# Nanobody substitutions against a Bacillota anti-sigma factor antagonist

Target, an anti-sigma factor antagonist from Bacillota: MKIEKTVDGTAAMLSLSGSLDALTAGELEAAVAALGEGITDLVLDLEKLEYVSSAGLRQFALAQRRMAGKGSFSLVRVPAFVRDVLTMTGLINHMEVLG

Starting nanobody (VHH): QVQLQESGGGLVQAGGSLRLSCAASGTISRILGYGWYRQAPGKEREFVAAIVEDDMKFYADSVKGRFTISRDNAKNTVYLQMNSLKPEDTAVYYCAVLVRDRVTGRVTLYWGQGTQVTVSS

Predicted complex (target, then binder):
């Protein structure tokens, strides 16, 4: 999996490409953990995400929790299949999904 | 194409139990997970429970401790054990299945026709 980071002030965007599964979930966890304390707004750009497993969903939830109280967490450019996964699991009701 | 058949719904008194089943059939490549939703008259469809490939389970707060989701992969079947039923649980219950096509990699969410659960006081 590839993760591209873009930082603008207190906001960070992580652009995910490939498969987010049990083998790659640690890469996302590390990228989120490496964000500086000054980052209050996190956006995950999912346009190039090809697959997400339960391990990946757990990382979305953990990232959301880490941003709680600091600012915001959102998913953008969400592919239809990812939206379906979020819908089936009920996570879509607890996450900010923008487009 | 995938077809879903729910069963196990019916009329039950408050405090009772029901077990819902949903069997997936047709052209099934890889099931990524199952879900249960419900819709009461005049309300939006709401999430109840889900189970994904590694047996990670998700529950709505309103059913935690009372409902248990499980599956039988050999039968492509998901179950919802509903205990301590309340009148508020009255709804049409829908199963959902998320399937990944082995050739194209396309992921599709299929919905069942629904089964009525009625809990009387």
């Amino acid at each position: 999996m590839k993760i591209e980071k873009t930082v603008d002030g207190t906001a960070a965007m992580l652009s995910l490409s490939g498969s987010l599964d049990a083998l790659t979930a640690g890469e996302l966890e590390a990228a989120v953990a490496a964000l500086g304390e000054g980052i209050t707004d996190l956006v995950l750009d999912l346009e190039k995400l090809e697959y997400v497993s339960s391990a990946g969903l757990r990382q979305f939830a953990l990232a959301q929790r880490r941003m709680a109280g600091k600012g915001s967490f959102s998913l953008v450019r969400v592919p239809a299949f990812v939206r379906d996964v979020l819908t089936m699991t009920g996570l879509i009701n607890h996450m900010e999904v923008l487009g | 194409q995938v077809q879903l058949q729910e069963s196990g719904g019916g009329l039950v008194q408050a405090g009772g139990s029901l077990r819902l089943s949903c069997a997936a059939s047709g052209t099934i490549s890889r099931i990524l997970g199952y879900g249960w939703y419900r819709q009461a008259p005049g309300k939006e469809r709401e999430f109840v429970a889900a189970i994904v490939e590694d047996d990670m389970k998700f529950y709505a707060d309103s059913v935690k401790g009372r409902f248990t989701i499980s599956r039988d992969n050999a039968k492509n079947t998901v179950y919802l054990q509903m205990n301590s039923l309340k009148p508020e649980d009255t709804a049409v219950y829908y199963c959902a299945v998320l399937v990944r096509d082995r050739v194209t990699g396309r992921v599709t969410l299929y919905w069942g026709q629904g089964t009525q659960v009625t809990v009387s006081s």

The site was mostly helical, with the target's Phe81, Val85, Met88 and Thr89 offering packing surface beside acidic Asp84, and Tyr51 and Ser54 nearby. Numbering is sequential along each chain, not an antibody scheme. All structures and outcomes here were computed, and no affinity was measured. Each variant was made from and compared with the incumbent, the best design up to that point.

## Gly33 to Ala, Asp54 to Lys, Thr104 to Ser

Binder Gly33 grazed target Met88, Asp54 hydrogen-bonded to target Ser54, and Thr104 had no steady contact. Predicted binding with these substitutions worsened greatly, and no reliable pose emerged. Losing the Asp54 hydrogen bond may have mattered, but it was not tested alone.

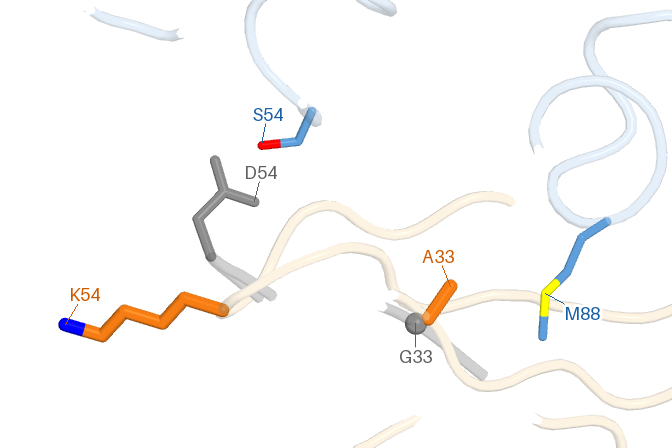
Gly33 to Ala and Asp54 to Lys near target Ser54 and Met88, with old side chains gray, new ones orange and target residues blue. Here and below, any dashes link polar atoms that lie close in one sampled model; some don't hold up in repeat predictions, and the text doesn't count them.

## Gly33 to Ala, Glu53 to Arg, Leu109 to Ile

Gly33 again started at the edge of target Met88, while Glu53 hydrogen-bonded to target Tyr51 and Leu109 lay against Asp84 and Met88. This variant was predicted to bind more tightly and became the incumbent.

The pose shifted. Ala33 packed on Met88, Arg53 on Phe81, and Ile109 only brushed Met88. In the binder framework, Tyr37 moved its hydrogen bond from the Thr87 backbone to that of Met88, and Phe47 also reached Met88. Better enclosure of this methionine may explain the gain, though no single substitution can be credited.

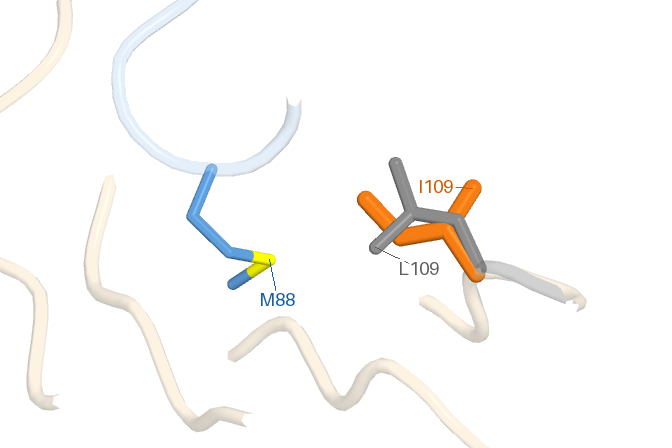
Leu109 to Ile beside target Met88, with the old binder laid onto the new pose.

## Phe58 to Tyr

Binder Phe58 rested on the target's Val52, Ser53, Ser54, Leu57, Val85 and Thr89. The computed effect was strongly unfavorable for binding, with no dependable pose. Such a surrounded ring probably had no room for a hydroxyl, or no partner to repay its burial.

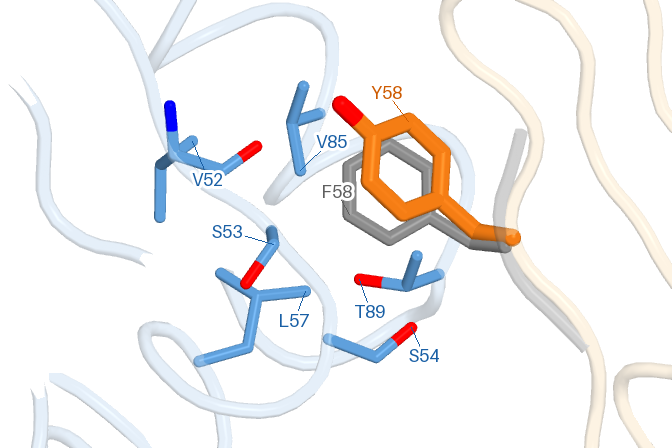
Phe58 to Tyr among target Val52, Ser53, Ser54, Leu57, Val85 and Thr89, with the variant laid onto the earlier pose.

## Asp55 to Glu, Leu98 to Phe

Binder Asp55 made no lasting contact, whereas Leu98 packed on target Asp84 and Met88. The pair made for a far worse predicted binder that could not be placed confidently. A rigid ring at 98 might have crowded the helix, although Glu55 could also have contributed.

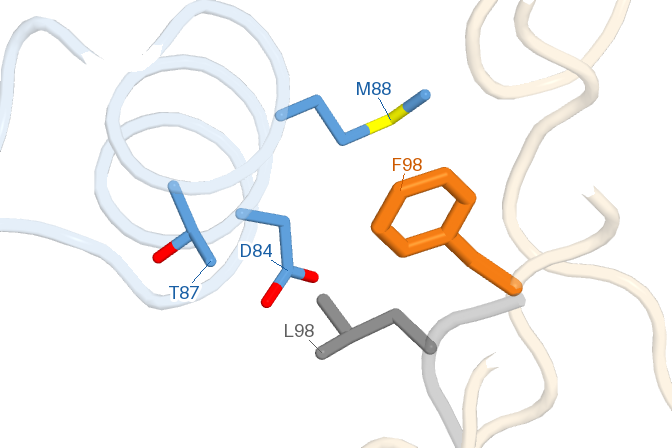
Leu98 to Phe beside target Asp84, Thr87 and Met88.

## Leu32 to Asp, Tyr34 to Asp

In CDR1, Leu32 lay against target Asp84 and Tyr34 skimmed Met88. The double mutant was expected to bind far more avidly, and both substitutions were kept. The contacts did not explain this: Asp32 put a like charge near Asp84, and Asp34 still hardly met Met88.

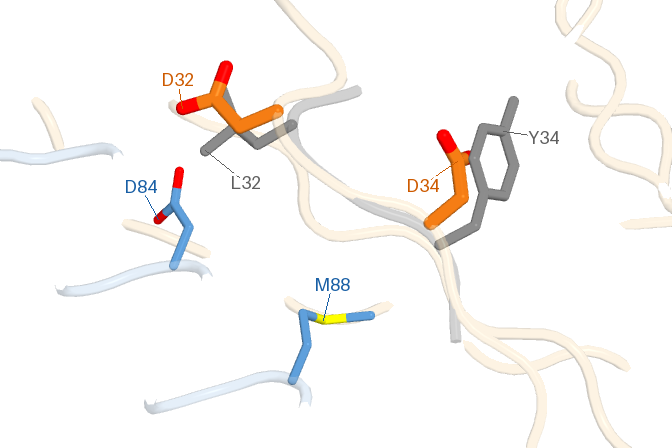
Leu32 to Asp and Tyr34 to Asp near target Asp84 and Met88.

## Lys57 to Glu

Binder Lys57 made only glancing contact with target Ser54. Of the two designs, the incumbent was the better predicted binder by a wide margin. Glu57 had no steady target contact, and so small a contact change hardly explains the drop. An extra acid near the binder's own Asp54 and Asp55 may have unsettled CDR2.

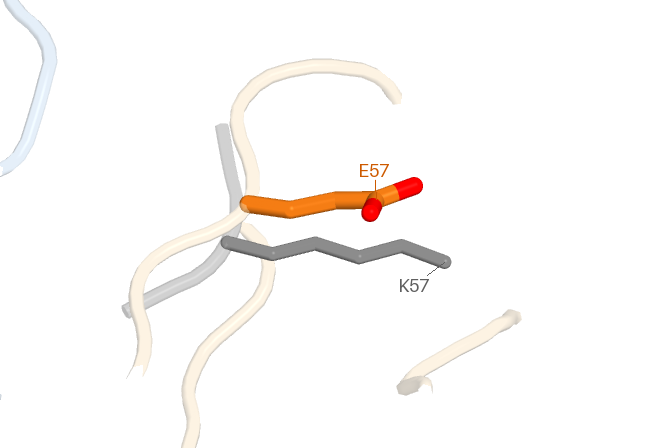
Lys57 to Glu, with no target residue close enough to be drawn.

## Asp32 to Glu, Gly35 to Leu, Arg100 to Gly

Binder Asp32 sat near target Asp84, Gly35 just reached Met88, and Arg100 formed a salt bridge with Asp84. Modelled binding fell sharply.

The nanobody took a different pose, with Glu32 hydrogen-bonding to target Tyr51 and Ser54, Leu35 packing on Met88 and Thr89, and Gly100 grazing Tyr51. Losing the salt bridge and adding bulk at 35 are both plausible causes.

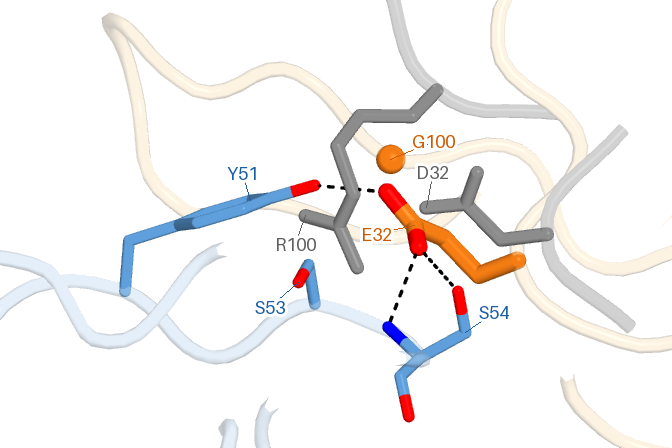
Asp32 to Glu and Arg100 to Gly with target Tyr51, Ser53 and Ser54, the old binder laid onto the new pose.

## Asp32 to Lys

Binder Asp32 still held its negative charge close to target Asp84. Taken alone, this substitution gave tighter predicted binding, and the variant became the incumbent. Lys32 made only marginal contact with Asp84, so relief of repulsion is a likelier reason than a new salt bridge. The earlier gain may therefore have come despite the charge on Asp32.

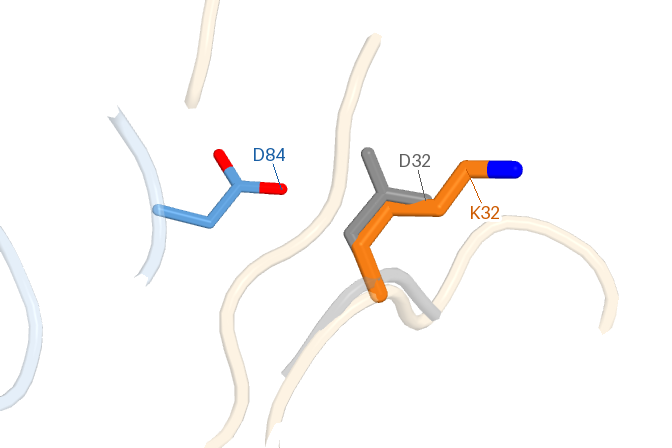
Asp32 to Lys beside target Asp84.

## Arg53 to Lys

In the incumbent, Arg53 hydrogen-bonded to the backbone of target Glu50. The predicted effect of lysine was unfavorable. Lys53 packed on Phe81 instead, which suggests that positive charge was not enough and that arginine's longer reach and multiple hydrogen-bond donors mattered.

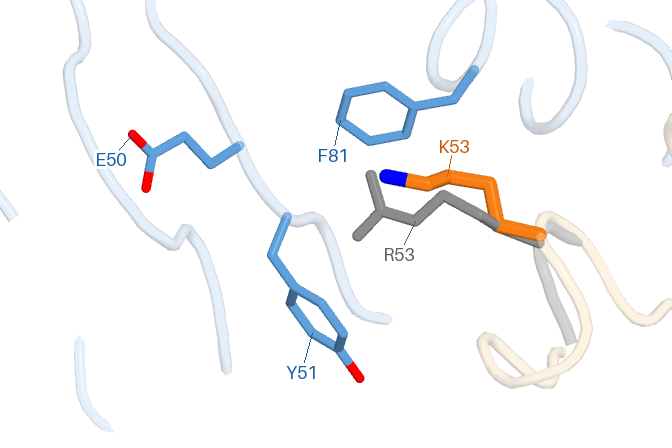
Arg53 to Lys near target Glu50, Tyr51 and Phe81.

## Ala33 to His, Asp34 to Phe, Leu98 to Lys

Binder Ala33 packed on target Met88, Asp34 brushed it, and Leu98 covered Asp84, Thr87 and Met88. Together the substitutions made for a much worse binder in the prediction.

The nanobody moved elsewhere: His33 met the target's Glu96 and Leu98, Lys98 met its Glu96 and Val97 backbone, and Phe34 had no stable contact. Replacing two nonpolar neighbors of Met88 with polar residues may have undone the original fit.

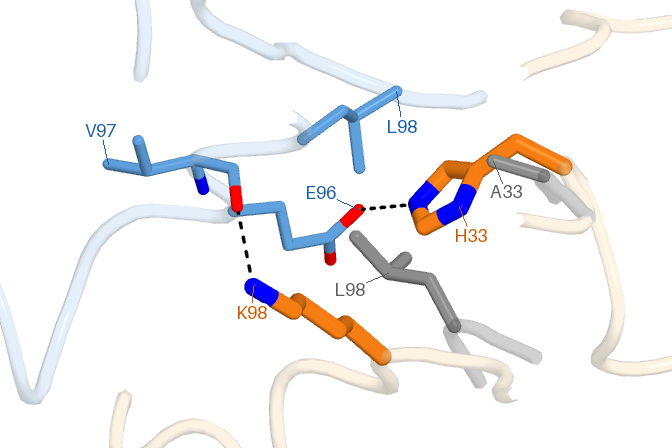
Leu98 to Lys and Ala33 to His with target Glu96, Val97 and Leu98, the old binder laid onto the new pose.

## Leu98 to Ser

Binder Leu98 spanned the target's Asp84, Thr87 and Met88. The serine mutant was expected to bind much less avidly. Ser98 kept only Met88, and binder Tyr37 lost its packing there too. New contacts from Arg53 to Phe81 and Ile109 to Thr87 did not compensate, probably because the small polar side chain left the helix poorly covered.

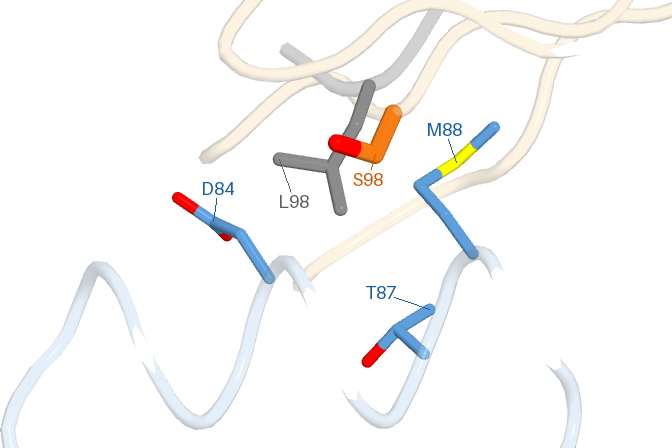
Leu98 to Ser beside target Asp84, Thr87 and Met88.

## Ile109 to Arg

Binder Ile109 lightly touched target Thr87 and Met88. Between incumbent and variant, the prediction favored the incumbent. Arg109 made the same faint contacts and Arg53 gained Phe81, but Tyr37 lost its packing on Met88 and Arg100 its salt bridge with Asp84. The cost therefore seemed indirect, through disturbed neighbors.

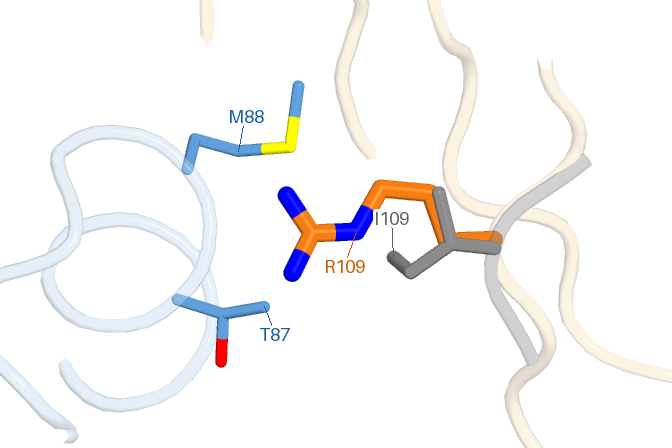
Ile109 to Arg near target Thr87 and Met88.

## Lys32 to Glu, Val52 to Asp

Binder Lys32 grazed target Asp84, and binder Val52 packed on Val85. Computed binding worsened greatly, leaving no trustworthy pose. Glu32 would restore a like charge near Asp84, and Asp52 would press a carboxylate against a nonpolar side chain. The latter is the stronger suspect, since an acid at 32 had been tolerated before.

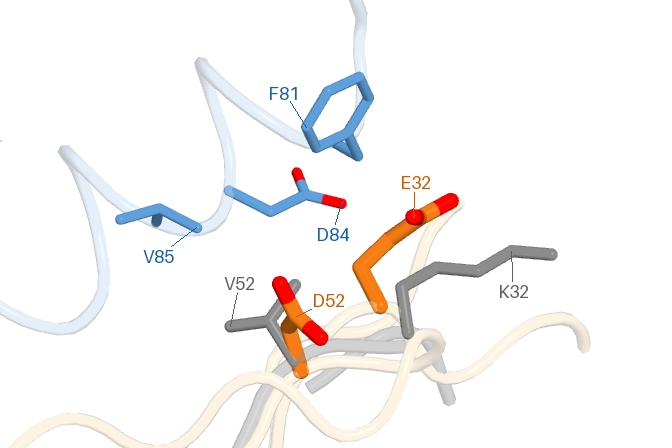
Val52 to Asp and Lys32 to Glu near target Phe81, Asp84 and Val85, with the variant laid onto the earlier pose.

## Val52 to His, Met56 to Tyr, Phe58 to Leu

Binder Val52 contacted target Val85, Met56 lay on the target's Tyr51, Val52 and Phe81, and Phe58 sat among Ser53, Ser54, Leu57, Val85 and Thr89. The variant was predicted to bind far less tightly and had no convincing pose. Reshaping three packing residues at once probably spoiled the fit of CDR2, but their shares cannot be separated.

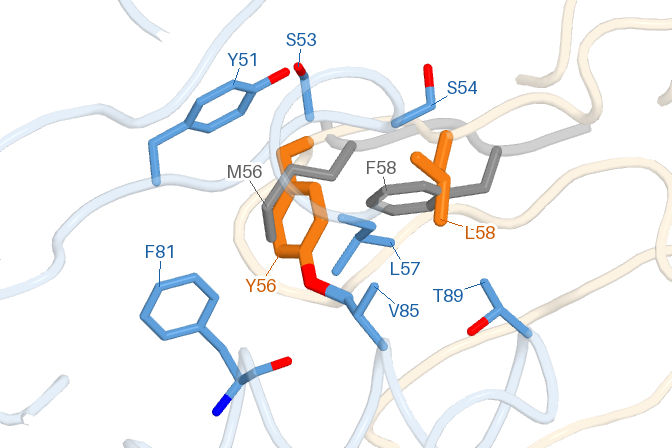
Phe58 to Leu and Met56 to Tyr among target Tyr51, Ser53, Ser54, Leu57, Phe81, Val85 and Thr89.

## Arg53 to Glu

This reversion replaced the binder's hydrogen-bond donor to the target Glu50 backbone. The modelled effect was highly unfavorable, and no pose was reliable. Glutamate cannot donate that bond and may have been repelled by Glu50 or Asp84. It had bonded to Tyr51 in the starting design, so the preference here apparently depended on the pose and surrounding substitutions.

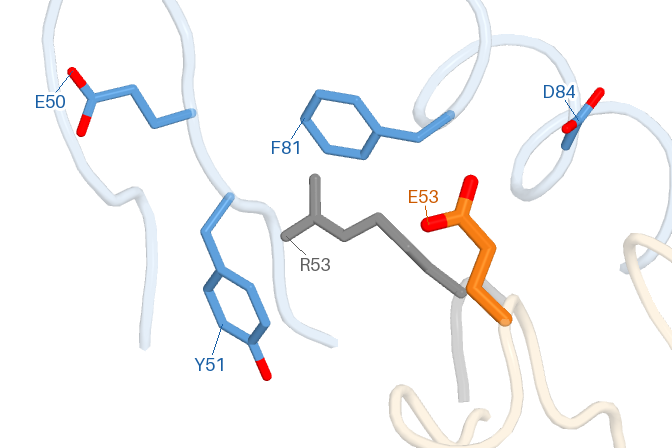
Arg53 to Glu near target Glu50, Tyr51, Phe81 and Asp84.

## Arg53 to Trp

The starting point was again binder Arg53 bonded to the target Glu50 backbone. Tryptophan made for a far worse predicted binder. It packed on Ala80 and Phe81 and hydrogen-bonded to Asp84, but the Glu50 bond was gone and binder Met56 lost target Val52. As with lysine, contact with Phe81 seemed a poor trade for the backbone bond.

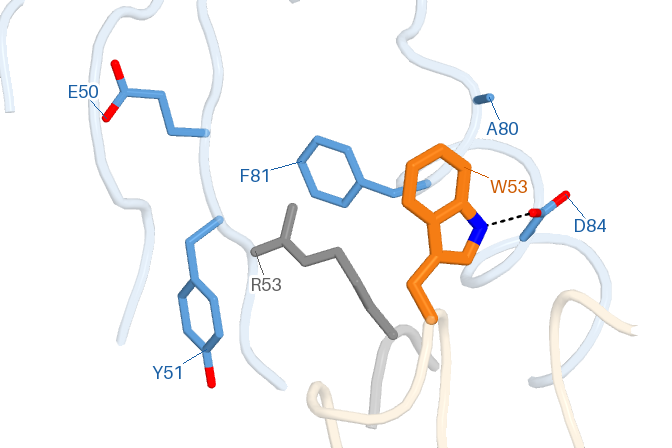
Arg53 to Trp near target Glu50, Tyr51, Ala80, Phe81 and Asp84.

## Leu98 to Gln

Binder Leu98 packed against target Asp84, Thr87 and Met88. The glutamine mutant was expected to bind far less avidly than the incumbent. Gln98 kept Thr87 and Met88 and hydrogen-bonded to Asp84, yet that bond apparently did not repay burying an amide. Together with serine, this points to a need for nonpolar bulk here.

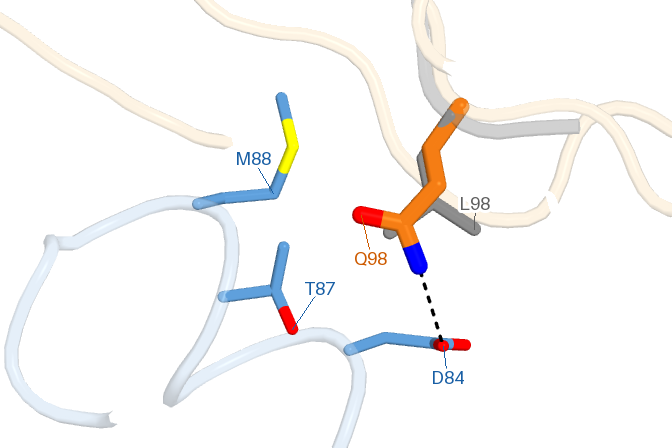
Leu98 to Gln beside target Asp84, Thr87 and Met88.

## The final design and what the target wants

The best design overall carried Leu32 to Lys, Gly33 to Ala, Tyr34 to Asp, Glu53 to Arg and Leu109 to Ile. It had a confidently modelled interface and was predicted to bind far better than the start.

Final nanobody: QVQLQESGGGLVQAGGSLRLSCAASGTISRIKADGWYRQAPGKEREFVAAIVRDDMKFYADSVKGRFTISRDNAKNTVYLQMNSLKPEDTAVYYCAVLVRDRVTGRVTIYWGQGTQVTVSS

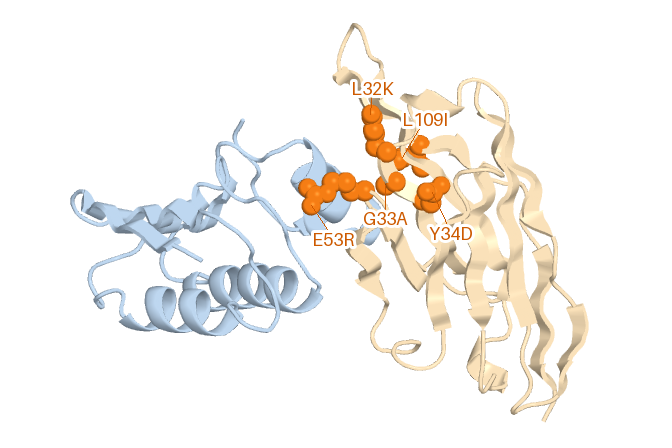
The final complex, with the target pale blue, the binder pale orange and side chains that differ from the start as orange spheres.

The predictions favor a close, largely nonpolar fit around target Met88, supplied by binder Ala33, Tyr37, Phe47 and Leu98, with Tyr37 also bonding to its backbone. Beside it, they favor keeping Phe58 on the patch around target Leu57, Val85 and Thr89. Binder Val52 on Val85 and Met56 on Tyr51 and Phe81 complete the packing, though neither was varied alone.

At the polar edges, the models prefer arginine at binder position 53 for the Glu50 backbone and lysine over aspartate at 32 near Asp84. Arg100 supplied the salt bridge to Asp84, but its worth was never isolated. The predictions argue against a hydroxyl on the ring at 58, polar residues at 98, glutamate at 57, arginine at 109, and giving up the backbone bond at 53 for extra packing.